Interviewer: The target is the methylated-DNA-[protein]-cysteine S-methyltransferase DNA binding domain-containing protein from Pezizomycotina.

Target sequence: MPRTDEAEWWFNAVYEAVREIPPGCVTSYGHIALLLGYPKRPRQVGVCLKHLPAEEGEDFFHSGNVPWQRVVNSKGMVSHRGPGSAERQAEALRAEGVEVQSDSMGEFYVDVARYGWFPDRLPSEVLEEDAEEEEEV

Starting antibody Fv, with heavy (HC) and light (LC) chains each numbered sequentially: VH: QVQLVQSGAEVKKPGASVKVSCKAFGYISIEQYFHWVRQAPGQGLEWVGWIVMHYDPIRYAQKFQGRVTMTRDTSISTAYMELSRLRSDDTAVYYCARADSDYDEVEISWGQGTMVTVSS VL: DIQMTQSPSSVSASVGDRVTIACQASQYIGDNLNWYQQRPGKAPQLLIYAADILQSGVPSRFSGSGSGTDFTLTINSLQPEDFATYYCQQDYSDEDTFGGGTKLEIK

A model of the two together, with the target as the first chain:
């Protein structure tokens, strides 16, 4: 479906925020939403990740440059974003050295206490503030 | 499953304040937030505000700006709503609701409600 | 702030009937529209979120539709437990505004 200007802004903002998650870490849909100033939009973060284009196309943001695997739900569970997506996410996380456990129901979990990344602000926002302070001197 | 238990009913005079508590039992995610919603007798639902348990954002409905204060005590998993300068049309059941929305599911738990009666 | 207008304010229907409830937002809210059911003396319960997604455990006779500003809750083949008050609520903005409610009464 065609995106409105507001929807396109949201998709780009989410992808940029997800790119700031460090390797070997995870965060939640809710925390990305909180960092963007819209704490009530965790579902809309997930929609962006579900629709992330494959690397082979011409899209600026794609599965090769947005670390989509680093976002889990608030309980540390790997979500189902489409057929086979949870298995692919678990594999991608393990390739980064993140331990992913599975239960008797076949669901995948990450220990958020060990691997969680929950800053108060995006690193890019901190860097912009430092640069602005240097220019004012 | 999260359960929310609110403080007991209150009877207040006009001009007083009331502070309602809402204690959560069960798993608490770090990005969860609590809504306060009231309902006057025979009337509809009215949103009062929300507060994030572990972070600073708070929002109040414009109607209550200046009269409502929401706080929390994370050590006991409890959210509070205080309404000041009470008047008779503040008589209502006050609900807390805890929301924890994820991409693939939504969890909302409601407290039992706290009746606040404002009468002379 | 975003105002939510529900119609009708009440409706009388019989078991087995189909009922449609409308909700209109004062500005664009995308699909950020929730539907709640409230039985007398009880806290509200979420039925539908994101305009058309049923909450876990909600019977399939409930459905939601719409986007942008105009939304509809439909209840097919009413059951005795469906006689309650229904509220729409937007969560697009920082304020979670409710509609005025629609009371569904047994005829």
């Amino acid at each position: 479906m065609p995106r409105t200007d507001e929807a396109e802004w949201w998709f780009n903002a989410v992808y940029e925020a997800v790119r700031e998650i460090p390797p070997g870490c995870v965060t939640s849909y809710g925390h990305i939403a909180l960092l963007l100033g819209y704490p009530k939009r965790p579902r809309q973060v997930g929609v962006c990740l579900k629709h992330l284009p494959a690397e082979e196309g011409e899209d600026f943001f794609h599965s090769g440059n947005v670390p989509w695997q680093r976002v889990v739900n608030s309980k540390g569970m790997v979500s189902h974003r489409g057929p086979g997506s949870a298995e692919r996410q678990a594999e991608a996380l393990r390739a980064e050295g993140v331990e992913v456990q599975s239960d008797s129901m076949g669901e995948f979990y990450v220990d958020v206490a060990r691997y969680g990344w929950f800053p108060d602000r995006l690193p890019s926002e901190v860097l912009e503030e430092d640069a602005e302070e240097e220019e004012e001197v | 499953q999260v359960q929310l238990v609110q403080s007991g009913a209150e009877v207040k005079k006009p001009g007083a304040s009331v502070k309602v508590s809402c204690k959560a039992f069960g798993y608490i995610s770090i990005e969860q937030y609590f809504h306060w919603v009231r309902q006057a007798p025979g009337q509809g639902l009215e949103w009062v505000g929300w507060i994030v348990m572990h972070y600073d954002p708070i929002r109040y409905a414009q109607k209550f700006q200046g009269r409502v204060t929401m706080t929390r005590d994370t050590s006991i998993s409890t959210a509070y709503m205080e309404l000041s300068r009470l008047r008779s049309d503040d008589t209502a059941v006050y609900y807390c609701a805890r929301a924890d929305s994820d991409y693939d599911e939504v969890e909302i738990s409601w407290g039992q409600g706290t009746m606040v009666t404002v009468s002379s | 702030d975003i105002q939510m207008t529900q119609s009708p304010s009440s409706v009388s229907a019989s078991v087995g009937d189909r009922v449609t409830i409308a909700c209109q937002a004062s500005q664009y809210i995308g699909d950020n529209l929730n539907w709640y059911q409230q039985r007398p003396g009880k806290a509200p319960q979420l039925l539908i979120y994101a305009a058309d997604i049923l909450q876990s455990g909600v019977p399939s006779r409930f459905s939601g539709s719409g986007s942008g500003t105009d939304f509809t809750l439909t209840i097919n083949s009413l059951q005795p437990e469906d006689f309650a008050t229904y509220y729409c609520q937007q969560d697009y903005s920082d304020e979670d505004t409710f509609g005025g409610g629609t009371k569904l009464e047994i005829k």

Designer: All structures and binding effects here are model predictions, not experimental findings.

Interviewer: Round one is HC D100H, in CDR-H3. Will the target be bound less tightly?

Designer: No, more tightly by the prediction, so this becomes the reference, the design we build on. HC Asp100 hydrogen-bonds to target Ser74, whereas histidine only grazes it here, and HC Glu107 loses its salt bridge to target Lys75. Those contacts don't explain the gain, though removing a charge from an acidic loop may help.

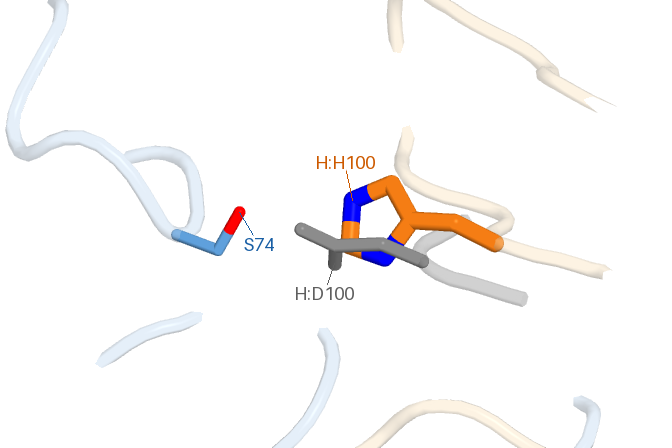
HC D100H beside target Ser74, with the old side chain gray, the new one orange and the target blue. Here and below, any dashes link polar atoms that lie close in one sampled model; some don't hold up in repeat predictions, and the text doesn't count them.

Interviewer: How would you classify LC A50P in CDR-L2 together with LC D96G in CDR-L3: enhancing, neutral or detrimental?

Designer: Strongly detrimental to predicted affinity, so the reference stands. LC Ala50 rests against target Arg43, and LC Asp96 forms a salt bridge with target Lys40. The variant cannot be placed reliably on the target. Proline may distort its loop and glycine removes a charge partner, but their effects can't be separated.

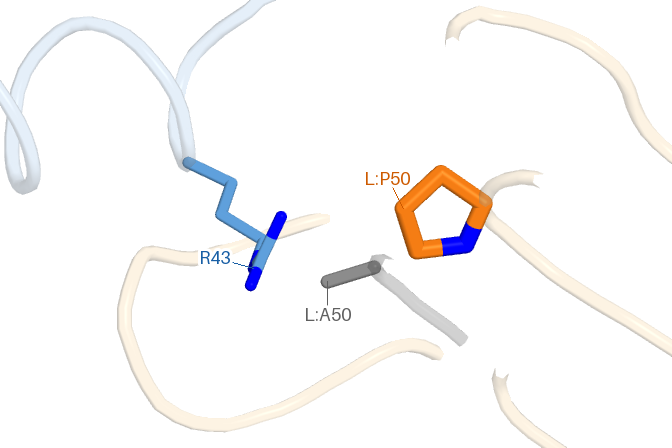
LC A50P beside target Arg43.

Interviewer: How would binding shift with HC E31V in CDR-H1 and HC S101Y in CDR-H3?

Designer: It is predicted to strengthen, and both mutations join the reference. HC Glu31 lies against target Gly30, while valine just brushes target His31 and Leu34. HC Ser101 hardly reaches target Pro42, but tyrosine packs against both Pro42 and Lys40. HC Asp104 also loses its hydrogen bond to target Ser79. An aromatic ring suits proline and lysine's hydrocarbon stem, although neither mutation can take the credit alone.

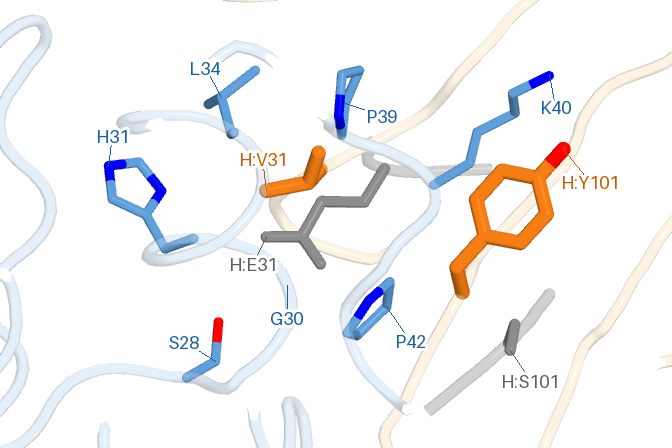
HC E31V and S101Y with target residues including Gly30, His31, Leu34, Lys40 and Pro42.

Interviewer: What's the verdict on LC D31Y, in CDR-L1?

Designer: Detrimental to modelled binding, so it is dropped. LC Asp31 makes a salt bridge with target Arg43, and tyrosine finds no lasting contact to replace it. The negative charge seems more useful here than a large ring.

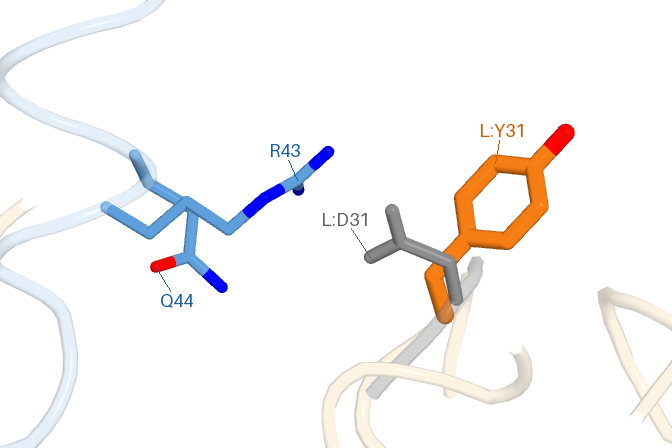
LC D31Y near target Arg43 and Gln44.

Interviewer: Will the target be held less tightly after HC D102Y and Y103L, both in CDR-H3?

Designer: Yes, far less tightly in the prediction, and neither is kept. HC Asp102 sits against target Asn73 and hydrogen-bonds to the backbone and side chain of target Ser74. HC Tyr103 nestles among target Tyr29, Arg43, Gly46, Ser79 and Arg81. With both replaced, no dependable binding arrangement emerges. Losing the compact hydrogen-bond acceptor, the broad ring or both could be responsible.

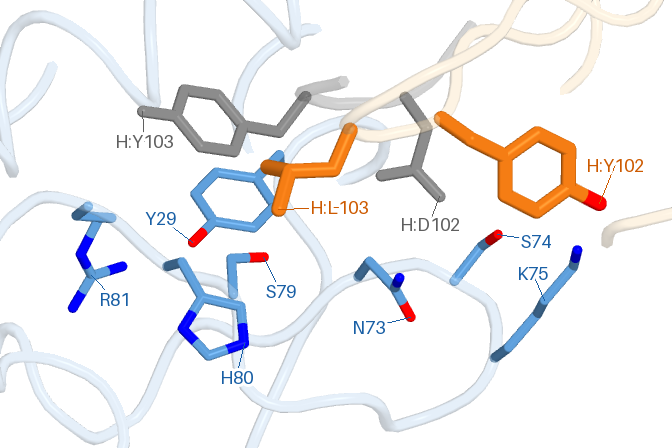
HC D102Y and Y103L laid onto the earlier design's pose, near target Tyr29, Asn73, Ser74, Ser79 and Arg81.

Interviewer: Is HC Y55N, in CDR-H2, enhancing, neutral or detrimental?

Designer: About neutral for computed affinity, so the reference keeps tyrosine. HC Tyr55 covers His31 and Leu34 on a target helix. Asparagine retains only the Leu34 contact, and HC Ile30 comes away from target Phe118. The full ring appears dispensable.

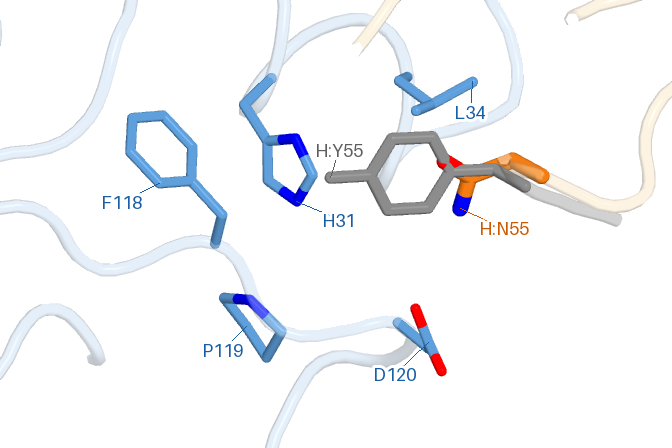
HC Y55N with target His31, Leu34, Phe118, Pro119 and Asp120.

Interviewer: What happens to binding if the antibody takes on HC E107F, in CDR-H3, and LC D96T?

Designer: It is expected to weaken sharply, so we keep neither. HC Glu107 only skims target Lys75, while LC Asp96 pairs with target Lys40. The variant's placement is too uncertain to read new contacts. Both mutations remove an acid near a lysine, and I suspect the lost salt bridge, but this round doesn't isolate it.

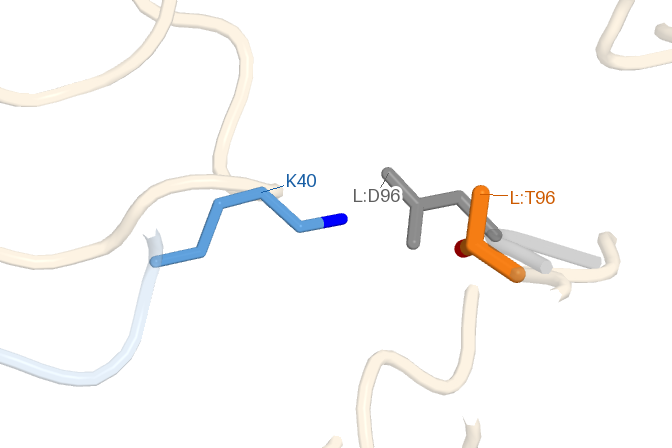
LC D96T laid onto the earlier design's pose, beside target Lys40.

Interviewer: And your verdict on LC D96W alone?

Designer: Highly detrimental in the model, and the aspartate stays. Tryptophan trades the salt bridge for a glancing contact with target Lys40. LC Asp91 picks up that lysine, but HC Tyr33 and Trp50 lose target Pro39, and HC Ile30 loses target Phe118. The bulky ring may disturb the neighbouring fit. Glycine, threonine and tryptophan at LC 96 all accompany large losses, which suggests a need for a small acid there.

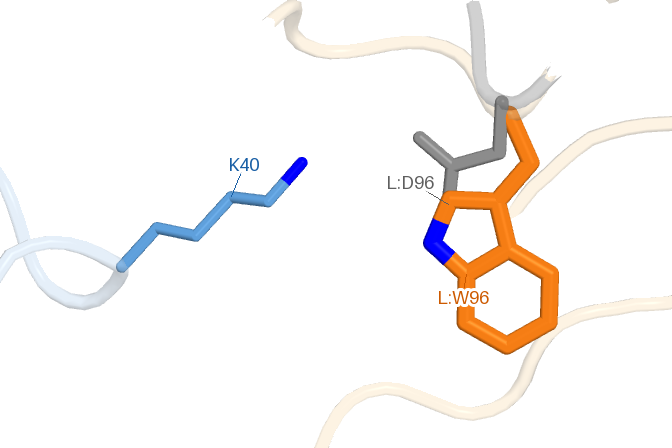
LC D96W beside target Lys40, with the old binder laid onto the new pose.

Interviewer: Will HC Y33T, in CDR-H1, loosen the hold on the target?

Designer: No, it is predicted to tighten it, and this becomes the reference. HC Tyr33 leans on target Pro39 and hydrogen-bonds to its backbone. Threonine scarcely reaches that proline, but HC Val52 now packs against it. A smaller side chain may let the neighbouring nonpolar surfaces settle together, outweighing the lost hydrogen bond.

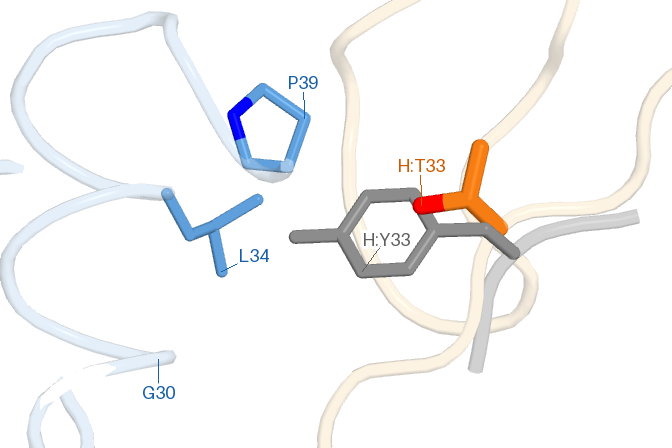
HC Y33T with target Gly30, Leu34 and Pro39.

Interviewer: How do you classify the effect of HC Y103E on affinity?

Designer: Detrimental, as computed, so tyrosine stays. Glutamate still touches target Tyr29 and makes a hydrogen bond to target Ser79, but gives up the ring's contacts with target Arg43, Gly46 and Arg81. Despite those arginines, this site seems to prefer broad packing to a negative charge.

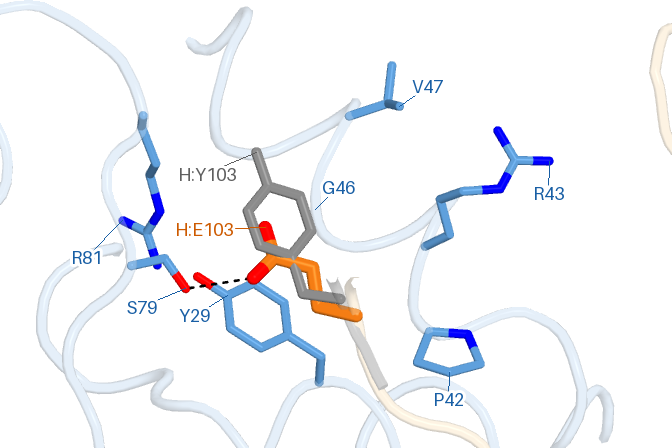
HC Y103E among target residues including Tyr29, Arg43, Gly46, Ser79 and Arg81.

Interviewer: Which way would binding move with HC Y101K?

Designer: The model says it would likely weaken, so the reference is unchanged. Lysine keeps the tyrosine's contact with target Pro42 but loses target Lys40. A flexible chain offers less flat surface, and its positive charge may be unwelcome near another lysine.

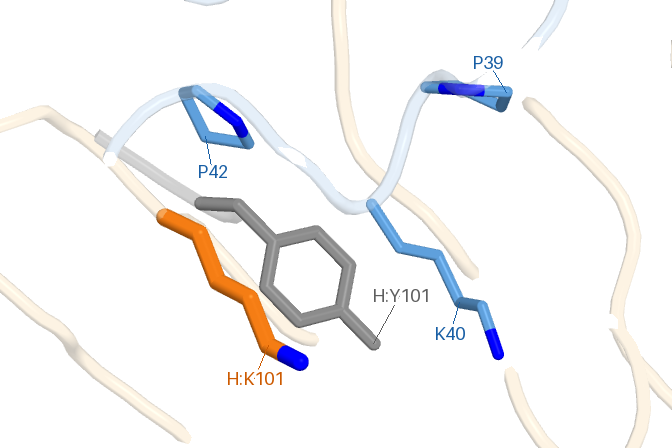
HC Y101K beside target Pro39, Lys40 and Pro42.

Interviewer: Your verdict on HC I30L, in CDR-H1?

Designer: Neutral for predicted binding, and isoleucine is retained. Both side chains rest on target Phe118, so this hydrophobic contact appears indifferent to where the chain branches.

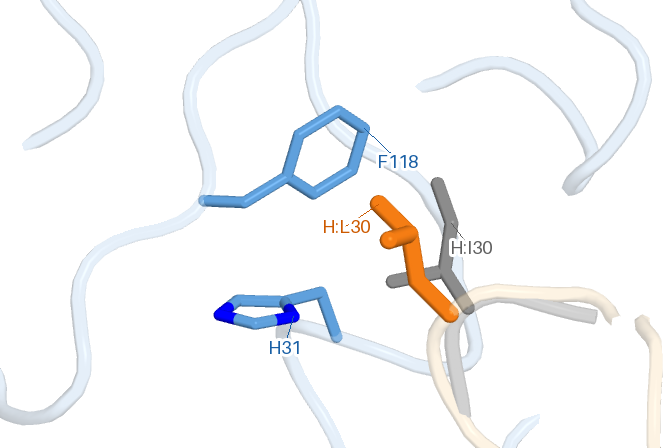
HC I30L near target His31 and Phe118.

Interviewer: Will the target be bound less tightly after HC V52R, in CDR-H2?

Designer: Yes, much less tightly according to the model, so valine stays. HC Val52 spans target Leu34 and Pro39, while arginine keeps only Pro39. Nearby, HC Trp50 loses target Pro39, HC Pro57 loses target Leu34, and HC Tyr101 loses target Lys40. HC Glu107 regains its salt bridge to target Lys75, but that doesn't compensate. A long, charged residue probably pries apart this nonpolar patch.

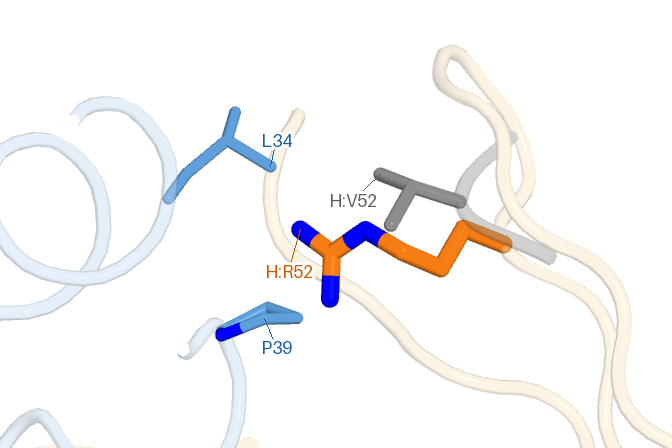
HC V52R beside target Leu34 and Pro39.

Interviewer: Would you call HC Y55F enhancing, neutral or detrimental?

Designer: Roughly neutral in the prediction, so it isn't carried forward. Phenylalanine preserves the contacts with target His31 and Leu34 and adds one with target Asp120. The hydroxyl seems unnecessary, and together with the asparagine result, this points to a tolerant position.

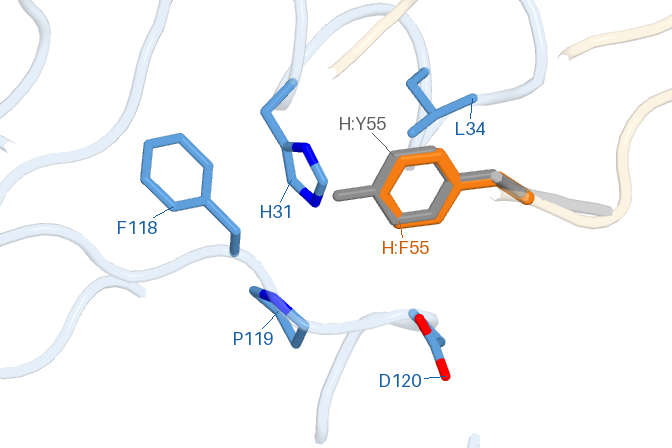
HC Y55F with target His31, Leu34, Phe118, Pro119 and Asp120.

Interviewer: How would binding respond to HC D102S?

Designer: It is predicted to weaken greatly, so the reference keeps aspartate. Serine gives up the packing against target Asn73 and the hydrogen bonds to target Ser74, and makes only faint contact with target Pro42 and Arg43. HC Tyr103 also loses target Arg43, and HC Glu105 loses its salt bridge to target Lys75. The aspartate probably positions the surrounding loop, which would also fit the round containing HC D102Y.

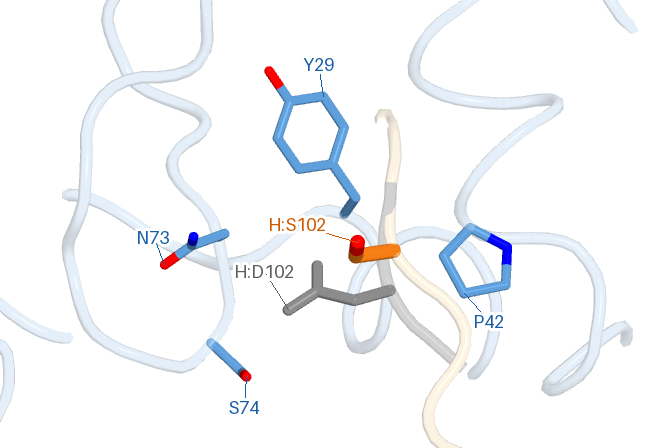
HC D102S with target Tyr29, Pro42, Asn73 and Ser74.

Interviewer: Which design comes out best overall?

Designer: The one carrying HC E31V, Y33T, D100H and S101Y, with LC unchanged. Its predicted binding is far better than the starting design's, though confidence in the modelled interface is moderate.

Its sequence is: VH: QVQLVQSGAEVKKPGASVKVSCKAFGYISIVQTFHWVRQAPGQGLEWVGWIVMHYDPIRYAQKFQGRVTMTRDTSISTAYMELSRLRSDDTAVYYCARAHYDYDEVEISWGQGTMVTVSS VL: DIQMTQSPSSVSASVGDRVTIACQASQYIGDNLNWYQQRPGKAPQLLIYAADILQSGVPSRFSGSGSGTDFTLTINSLQPEDFATYYCQQDYSDEDTFGGGTKLEIK

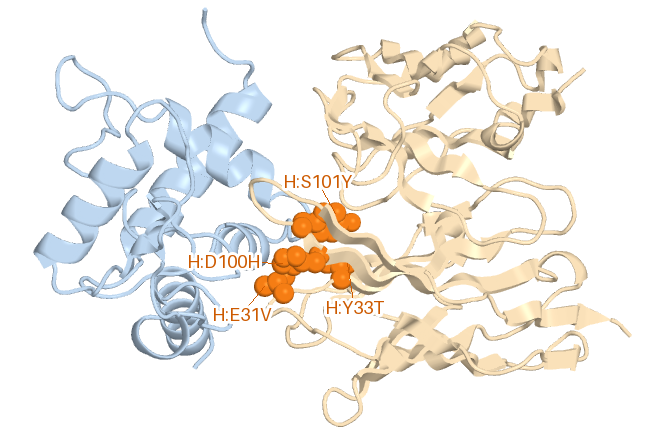
The whole final complex, with the target pale blue, the binder pale orange and the side chains that differ from the start as orange spheres.

Interviewer: What does this target want from a binder?

Designer: The predictions favor a CDR-H3 that combines precise hydrogen bonding with aromatic packing. That means aspartate at HC 102 for target Asn73 and Ser74, tyrosine at HC 103 among target Tyr29, Arg43 and Arg81, and tyrosine at HC 101 over target Lys40 and Pro42. At HC 100, histidine is preferred to aspartate, and it hydrogen-bonds to target Ser74 in the final model.

They also favor acids at LC 31 and LC 96, facing target Arg43 and Lys40 respectively, and compact residues around target Leu34 and Pro39, namely HC Val52 and Thr33. HC 30 and HC 55 tolerate the substitutions tried.

They disfavor removing those LC acids or HC Asp102, replacing the CDR-H3 tyrosines with charged chains, and putting a long, charged residue at HC 52. Although this site is rich in lysine and arginine, negative charge appears to help only in particular places.